# Mutating a minibinder against RNA polymerase III subunit RPC9

The target was DNA-directed RNA polymerase III subunit RPC9 from Mycosphaerellaceae, or possibly one domain of it.

Target sequence: MRMLDRTERELASEKYPYTKNPSAYSGDARKSAFQAFVLEAENVIQDALQDEWREKLQGMSREQIDKEFEPVQEMKCLTEPEMLMLYNHAPQCVEMLQPMIENCEERFTAEEQQMLVDVVVRVLRPDEVPSEG

Starting binder: SSKKLREALKIINRIRLYALAIEQLLEEGDEEKADEFFKEIEKDAREALRLLEEAGIDASGFISLYKKIQDAFRSQKRSIRKARRQ

Structure prediction before any mutation:
Amino acid sequence: MRMLDRTERELASEKYPYTKNPSAYSGDARKSAFQAFVLEAENVIQDALQDEWREKLQGMSREQIDKEFEPVQEMKCLTEPEMLMLYNHAPQCVEMLQPMIENCEERFTAEEQQMLVDVVVRVLRPDEVPSEG
Amino acid sequence: SSKKLREALKIINRIRLYALAIEQLLEEGDEEKADEFFKEIEKDAREALRLLEEAGIDASGFISLYKKIQDAFRSQKRSIRKARRQ
Repeated sequence: MRMLDRTERELASEKYPYTKNPSAYSGDARKSAFQAFVLEAENVIQDALQDEWREKLQGMSREQIDKEFEPVQEMKCLTEPEMLMLYNHAPQCVEMLQPMIENCEERFTAEEQQMLVDVVVRVLRPDEVPSEG
Repeated sequence: SSKKLREALKIINRIRLYALAIEQLLEEGDEEKADEFFKEIEKDAREALRLLEEAGIDASGFISLYKKIQDAFRSQKRSIRKARRQ
């Protein structure tokens, strides 16, 4: 069976008009930038989750992982309104971030909250990245 | 839409976790369970790509991620098979 070859071709050979100029494929440049921000924010949180789960996975079956990961994922996955709040207000510190995310302190550790602020500043406020003195 | 983006991101996150589990299973020599996880990754990858395309979202990052997972899986299996023949 050649299912892997077929799937690989579909995923790899997919012409990706968005890859070089994401705004060129949107009738609304803000929509493209919002989607890019969402992907960046999710990647940062997911990298942290993988580090946390590296040891936890040992000895777990697929069913155990699915059962235990789904609520963690739901907790750490920002909702669309939360993403829009972050995108529109671009919080520069954790104190500004917290009211934009429901149950923020219960869902995200202090480190994860700072990681989200760092993504917001990096992606949405690039001219405000601190200069080295 | 936003619903499709969020659903796709959940699937992509699960794929990343399965990939980590595969790494560990192959280190333990359990090719059968690793293959089972990878079959789920393939199924999930097709669904995630479909959702991203329907939402009009650039999936190049996901495609790159999937290729890295696929390459790592194949490479690690080759290494294990070599070690077993020696």

Every structure and outcome here was computed, and none was measured.

## Leu5Lys and Leu20Ser

The first mutant replaced two leucines on the binder's helix 1. Leu5 had rested on the target's Val38, and Leu20 on its Gln50, Arg54 and Leu57.

Predicted affinity fell, so the starting design remained the current lead. The binder shifted, Lys5 found no stable partner, and Ser20 only grazed the target. Losing nonpolar surface probably hurt.

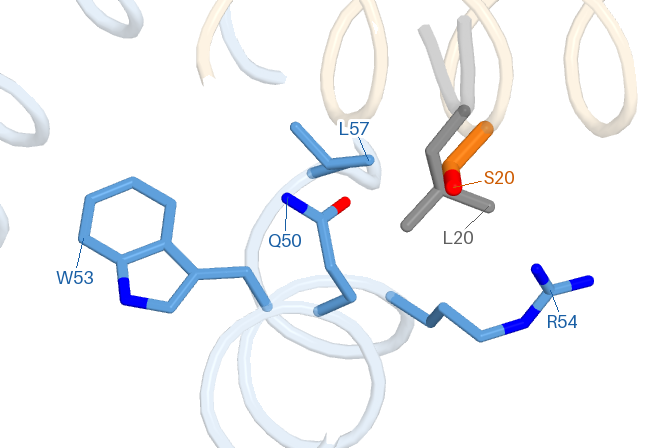
Leu20Ser, with the old side chain in gray, the new one in orange, and target residues Gln50, Trp53, Arg54 and Leu57 in blue. These views use one predicted model apiece and draw its polar contacts as dashes; some don't hold up in repeat predictions, and the text doesn't count them.

## Glu40Tyr and Ala59Pro

Glu40, on binder helix 2, lay against target Arg62, while Ala59 on helix 3 had no regular contact.

The modelled interaction got stronger, and this mutant became the current lead. Tyr40 still met Arg62, Pro59 stayed clear, and a shift brought binder Lys10 onto target Cys77. An aromatic ring may suit arginine's flat end, though the proline could also have contributed.

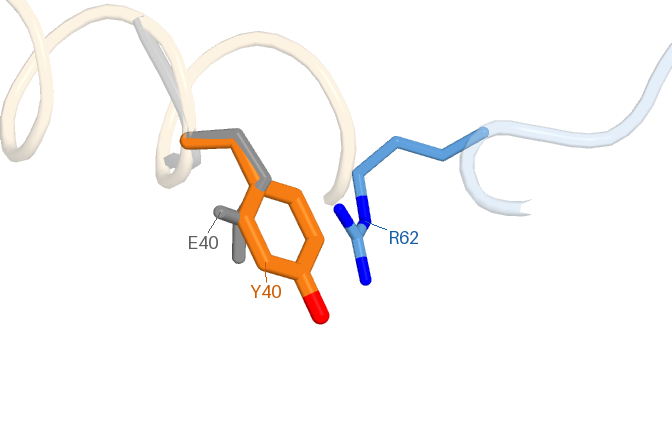
Glu40Tyr beside target Arg62, with the old binder overlaid on the new pose.

## Leu5Lys and Leu17Trp

Binder Leu5 now only brushed target Val38, whereas Leu17, farther along helix 1, sat on the target's Trp53 and Phe69.

Predicted affinity hardly moved, and the current lead stayed. Trp17 added the target's Leu57, Ile65, Glu68 and Val72, but Lys5 had no partner, and binder Arg6 and Lys10 lost hydrogen bonds. Gains and losses may have cancelled.

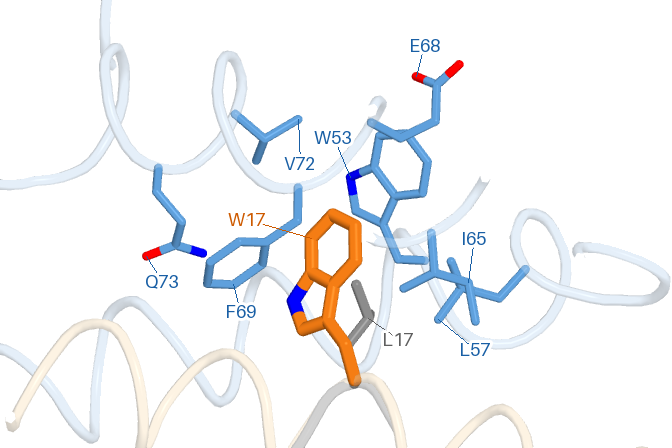
Leu17Trp among target residues including Trp53, Ile65 and Phe69, with the old binder overlaid on the new pose.

## Leu9Tyr, Asn13Leu, Gln24Tyr and Ser64Ala

On binder helix 1, Leu9 touched target Glu42, while Asn13 and Gln24 hydrogen-bonded to the target's Gln46 and Arg54 backbone, respectively. Ser64 on helix 3 made only glancing contact.

Together, the mutations were predicted to diminish binding sharply. Tyr9 moved to target Met83, Ala64 lost touch, and Leu13 and Tyr24 made contact without the old hydrogen bonds. Those losses or the bulky rings could be responsible.

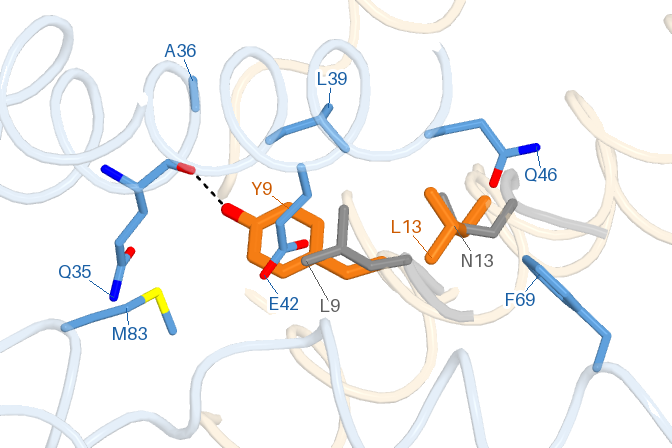
Asn13Leu and Leu9Tyr near target residues including Glu42, Gln46, Phe69 and Met83.

## Lys10Tyr, Leu17Ile, Glu23His and Phe62Val

Binder Lys10 touched the target's Gln73 and Cys77 and formed a salt bridge with its Glu74. Leu17 lay on target Trp53 and Phe69, while binder Glu23 and Phe62 made little or no contact.

The modelled interaction was about as strong as before, and nothing was kept. Tyr10 traded the salt bridge for target Phe69, Ile17 added target Leu57, and binder Asn13 gained hydrogen bonds, perhaps making up the difference.

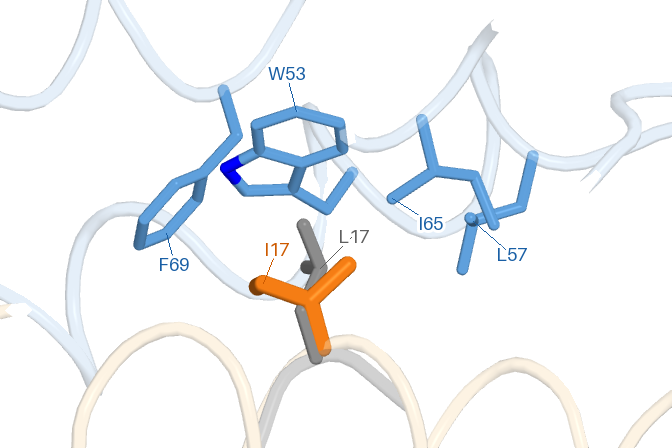
Leu17Ile with target Trp53, Leu57, Ile65 and Phe69, the old binder overlaid on the new pose.

## Asn13Asp and Phe37Tyr

Binder Asn13 contacted target Gln46 and Phe69, and Phe37 on helix 2 leaned on target Arg62 and Ile65.

Predicted affinity fell steeply. Asp13 kept its neighbours but placed a negative charge near target Glu42, a likely source of repulsion. Tyr37 hydrogen-bonded to the Arg62 backbone but left Ile65, which may have added to the cost.

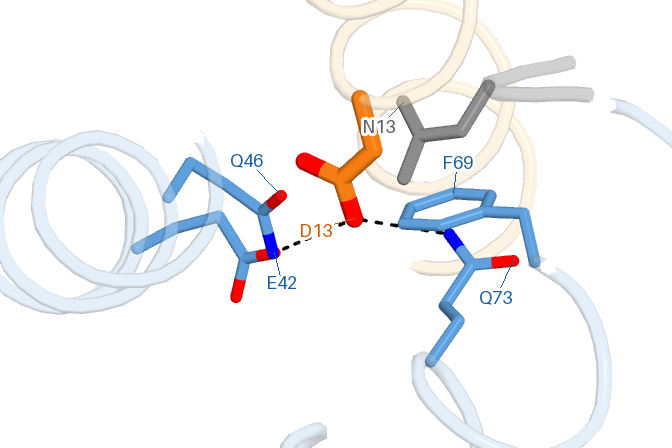
Asn13Asp with target Glu42, Gln46, Phe69 and Gln73.

## Leu5Phe, Asp58Trp, Gly61Asp and Lys68Glu

Binder Leu5 skimmed target Val38, and Asp58, in a loop, had no partner. On helix 3, Gly61 scarcely reached the target, while Lys68 touched its Thr7 and paired with its Glu10.

This set was predicted to boost binding and was carried forward. Phe5 covered target Val38 and Leu39, and Trp58 met target Ala24, Tyr25, Arg30 and Lys31. Asp61 formed a salt bridge with that lysine, while Glu68 disengaged. The added aromatic surface and new charge pair plausibly outweighed the loss.

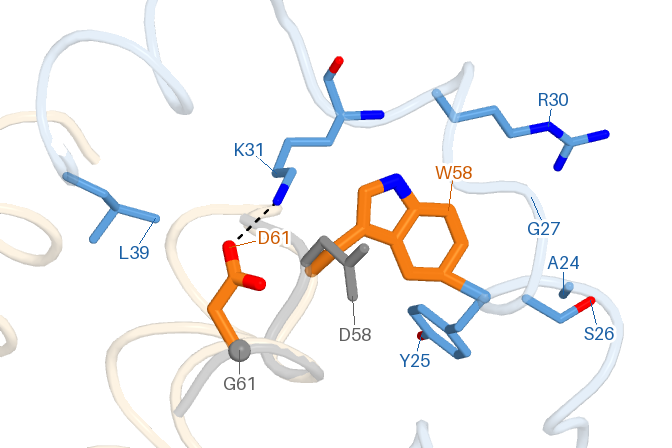
Asp58Trp and Gly61Asp near target residues including Tyr25, Arg30 and Lys31, with the old binder overlaid on the new pose.

## Lys10Phe, Glu53Val, Asp61Glu and Asp71Glu

Binder Lys10 and Asp61 paired with target Glu74 and Lys31, respectively. Glu53 on helix 2 touched target Tyr16 and Pro17, and Asp71 on helix 3 was free.

The modelled interaction got weaker. Phe10 lay on target Phe69 and Gln73, but both salt bridges disappeared and Val53 lost contact. The combined losses probably exceeded what the ring supplied.

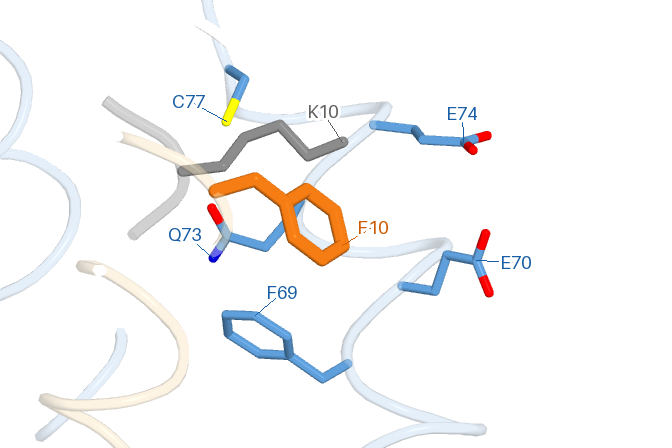
Lys10Phe with target Phe69, Glu70, Gln73, Glu74 and Cys77.

## Leu20Met, Asp61Glu, Ile63Leu and Lys67Arg

Binder Leu20 sat against target Gln50, Arg54 and Leu57. On helix 3, Asp61, Ile63 and Lys67 engaged the target's Lys31, Tyr18 and Glu8, respectively.

Predicted affinity dropped. Met20 left Arg54, Glu61 exchanged its salt bridge for contact with target Leu39, and Leu63 and Arg67 came away. Preserving chemical class apparently did not preserve the fit.

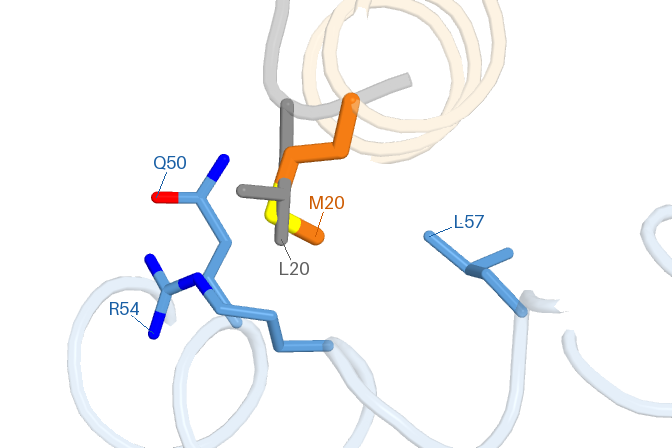
Leu20Met with target Gln50, Arg54 and Leu57.

## Arg16Val and Glu42Lys

Arg16 on binder helix 1 lay along target Gln46, hydrogen-bonded to target Gln50 and formed a salt bridge with target Asp47. The binder's own Glu42, on helix 2, just brushed target Thr7.

The pair was predicted to diminish binding. Val16 retained only packing against Gln50, and Lys42 remained peripheral. Valine lacks arginine's reach and charge, the likeliest explanation.

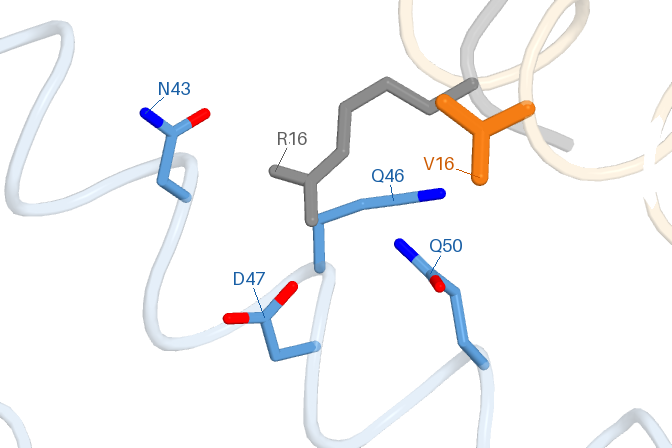
Arg16Val with target Asn43, Gln46, Asp47 and Gln50.

## Leu17Lys, Leu20Asp, Tyr40Glu and Lys67Gly

Binder Leu17 and Leu20 covered the target patch around Trp53, Leu57 and Phe69. Tyr40 rested on target Arg62, and Lys67 paired with target Glu8.

Predicted affinity plunged, and the binder could not be placed reliably, leaving its contacts unknown. Burying charges against that nonpolar patch would probably be costly, although the other mutations may share the blame.

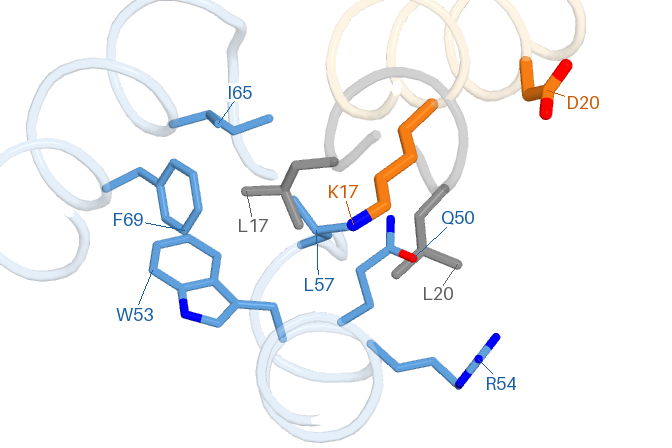
Leu17Lys and Leu20Asp, overlaid on the earlier design's pose, near target residues including Trp53, Leu57 and Phe69.

## Ser2Leu and Asn13Ile

At the start of binder helix 1, Ser2 hydrogen-bonded to target Glu80. Asn13 touched the target's Gln46 and Phe69 and hydrogen-bonded to its Gln73.

Predicted affinity rose, making this mutant the current lead. Leu2 settled against target Phe34, Glu80 and Leu84, and Ile13 against target Gln46, Trp53, Gln73 and Cys77. In the shifted pose, binder Arg6 also gained contacts with target Glu74, Leu78 and Glu80. Better nonpolar packing seems to have repaid the lost hydrogen bonds.

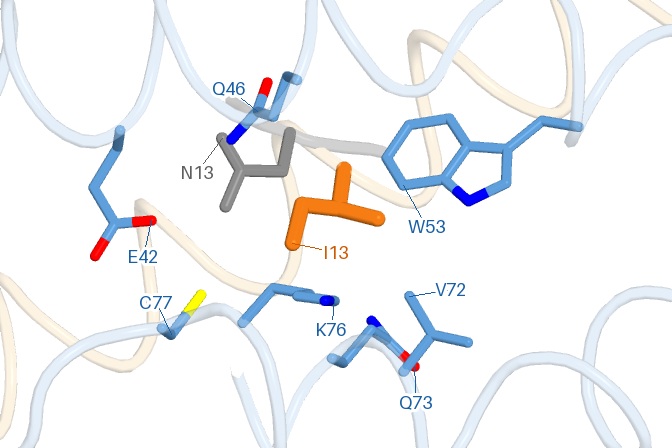
Asn13Ile among target residues including Gln46, Trp53, Gln73 and Cys77.

## Leu2Ser, Arg6Leu, Tyr18Leu and Tyr40Glu

Binder Arg6 hydrogen-bonded to the target backbone at Glu74, Cys77 and Leu78, and Tyr18 to target Asp66. The other mutations undid Leu2, beside target Phe34, and Tyr40, beside target Arg62.

The modelled interaction became far weaker, with no dependable binding arrangement. Removing anchors from both ends of helix 1 may explain it.

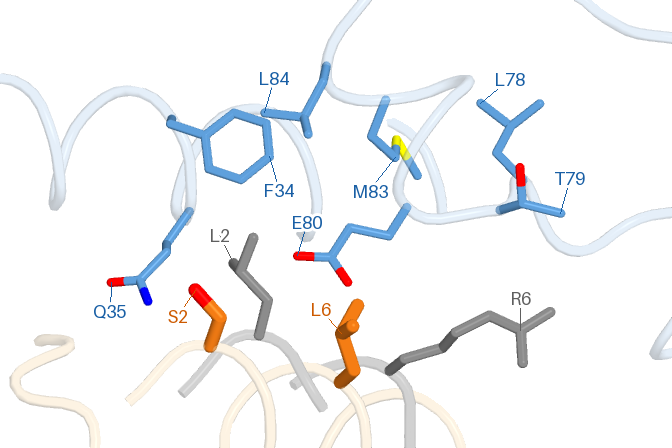
Arg6Leu and Leu2Ser near target residues including Phe34, Leu78, Glu80 and Leu84.

## Leu17Met and Arg74Ala

Binder Leu17 nestled among target Trp53, Ile65 and Phe69, while Arg74 on helix 3 had no lasting contact.

Predicted affinity declined. Met17 left Ile65 and reached target Leu49 and Gln50, binder Leu20 lost target Trp53, and Ala74 stayed clear. Flexible methionine might fit less snugly, but the contacts gave no clear explanation.

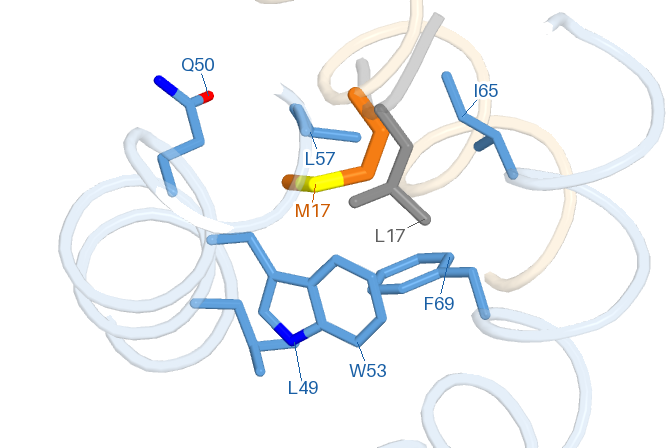
Leu17Met among target residues including Leu49, Trp53, Ile65 and Phe69.

## Trp58Leu and Asp61Tyr

By now, binder Trp58 rested only on target Pro22, and Asp61 merely grazed target Leu39.

Predicted binding was essentially unchanged, so the current lead stood. Leu58 contacted target Tyr25 and Gln35, while Tyr61 touched target Leu39 and hydrogen-bonded to target Asn43. This part of the binder changed partners between models, suggesting a loosely held edge.

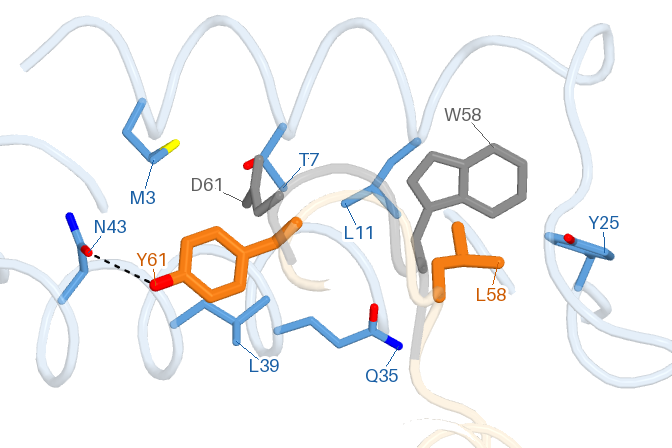
Trp58Leu and Asp61Tyr near target residues including Tyr25, Gln35, Leu39 and Asn43.

## Lys10Ser and Leu49Ile

Binder Lys10 stretched along target Gln73 and Cys77 and paired with target Glu74. Leu49 on helix 2 had no consistent partner.

These mutations were predicted to diminish binding greatly. Ser10 made only a hydrogen bond to Gln73, Ile49 stayed unengaged, and binder Arg6 lost its bond to the Glu74 backbone. Since tyrosine had been tolerated at position 10 in another combination, lost bulk may have mattered alongside lost charge.

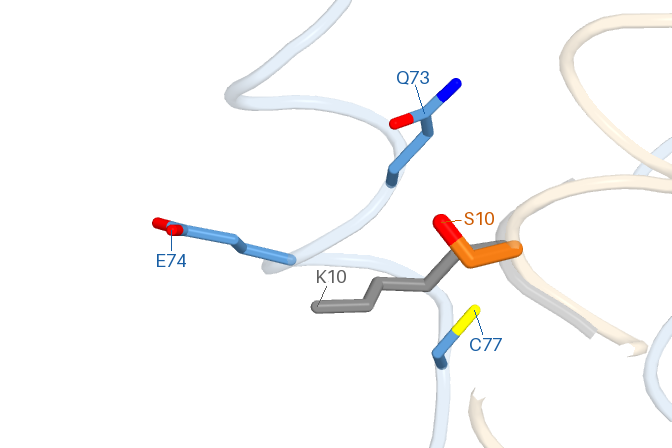
Lys10Ser with target Gln73, Glu74 and Cys77.

## Arg16Leu, Tyr18Phe, Gln24Tyr and Leu49Tyr

Binder Arg16 made polar links to the target's Asn43, Gln46, Asp47 and Gln50. Tyr18 hydrogen-bonded to target Asp66 and Gln24 to the target's Arg54 backbone, while binder Leu49 was unengaged.

Predicted affinity fell heavily, and no trustworthy pose emerged. Leucine and phenylalanine side chains cannot form those bonds, so a dismantled polar network is a reasonable guess.

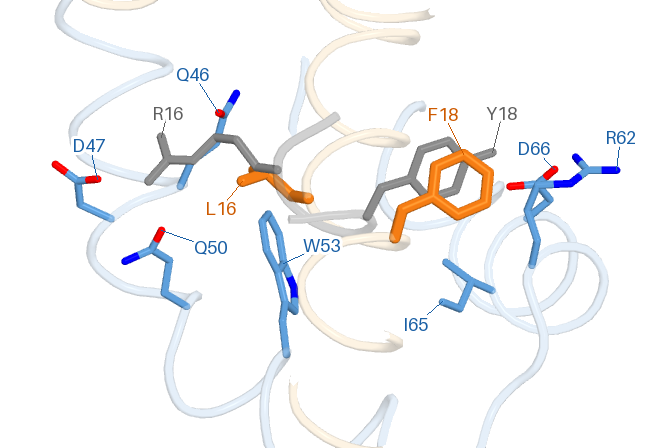
Arg16Leu and Tyr18Phe, overlaid on the earlier design's pose, near target residues including Asp47, Gln50 and Asp66.

## Leu2Ser and Gln24Glu

Binder Leu2 touched target Phe34, Glu80 and Leu84. Gln24 bonded to the target's Arg54 backbone and lay against its Gln58.

The modelled interaction got much weaker. Ser2 held only Glu80, Glu24 kept only Gln58, and binder Arg6 lost some packing. Glutamate cannot donate a hydrogen bond to a backbone carbonyl, and serine offers little nonpolar surface, so either mutation could have hurt.

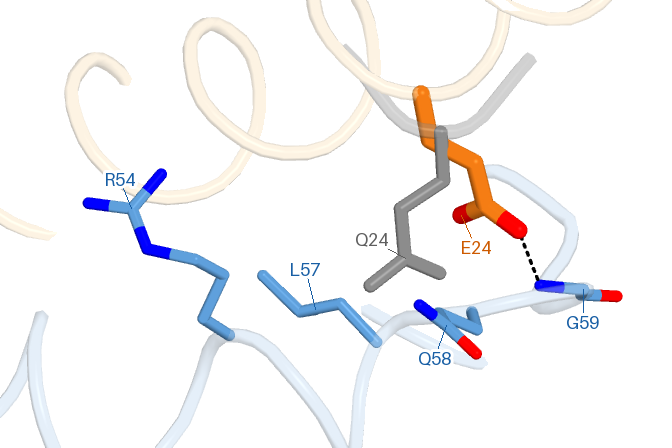
Gln24Glu with target Arg54, Leu57, Gln58 and Gly59.

## Phe5Met, Lys10Asp, Glu53Ile and Gln70Met

Binder Phe5 covered target Phe34, Val38 and Leu39, and Lys10 paired with target Glu74. The binder's Glu53 and Gln70 made only faint contacts.

A large fall in predicted affinity followed. Met5, Ile53 and Met70 all found packing partners, but Asp10 only hydrogen-bonded to target Gln73, and neither it nor binder Arg6 paired with Glu74. A short acid probably suited this acidic neighbourhood poorly.

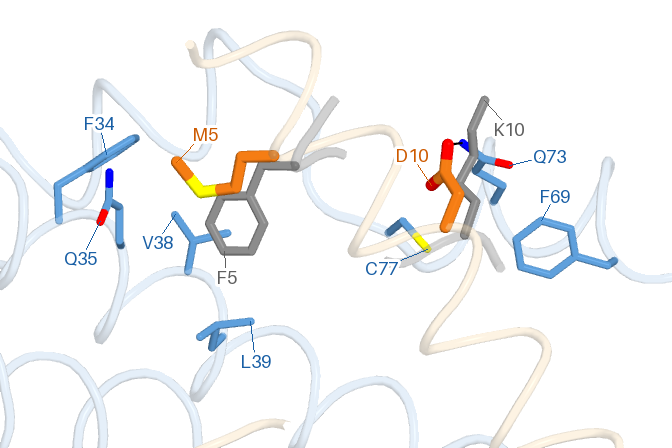
Phe5Met and Lys10Asp near target residues including Phe34, Val38, Gln73 and Cys77.

## The final design and what the target wants

The best design was the Ser2Leu and Asn13Ile mutant, which also inherited Glu40Tyr, Ala59Pro, Leu5Phe, Asp58Trp, Gly61Asp and Lys68Glu. Its predicted binding was far stronger than the starting design's, and its interface was modelled with confidence.

Final binder: SLKKFREALKIIIRIRLYALAIEQLLEEGDEEKADEFFKYIEKDAREALRLLEEAGIWPSDFISLYKEIQDAFRSQKRSIRKARRQ

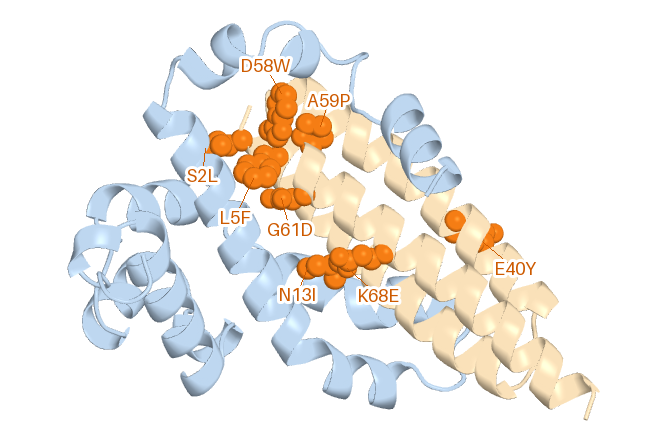
The final complex, with the target in pale blue, the binder in pale orange and side chains that differ from the start as orange spheres.

The predictions favored an interface carried by binder helix 1, although mutations always came in groups, so individual roles remain inferences. Its preferred nonpolar residues were Leu2 and Phe5 around target Phe34, and Ile13, Leu17 and Leu20 around target Trp53. On helix 2, aromatic Phe37 and Tyr40 covered target Arg62.

The favored designs also kept long polar side chains: binder Arg6 and Lys10 at target Glu74, Arg16 at target Asp47, Tyr18 at target Asp66, and Gln24 at the target's Arg54 backbone. Contacts from the binder's loop and helix 3 were less consistent.

The predictions disfavored mutants that put acids at binder positions 10, 13, 20 or 24, serine at 2, 10 or 20, lysine at 17, or nonpolar residues in place of Arg6 and Arg16. Even similar side chains, such as methionine for leucine at 17 or 20, came with weaker modelled binding.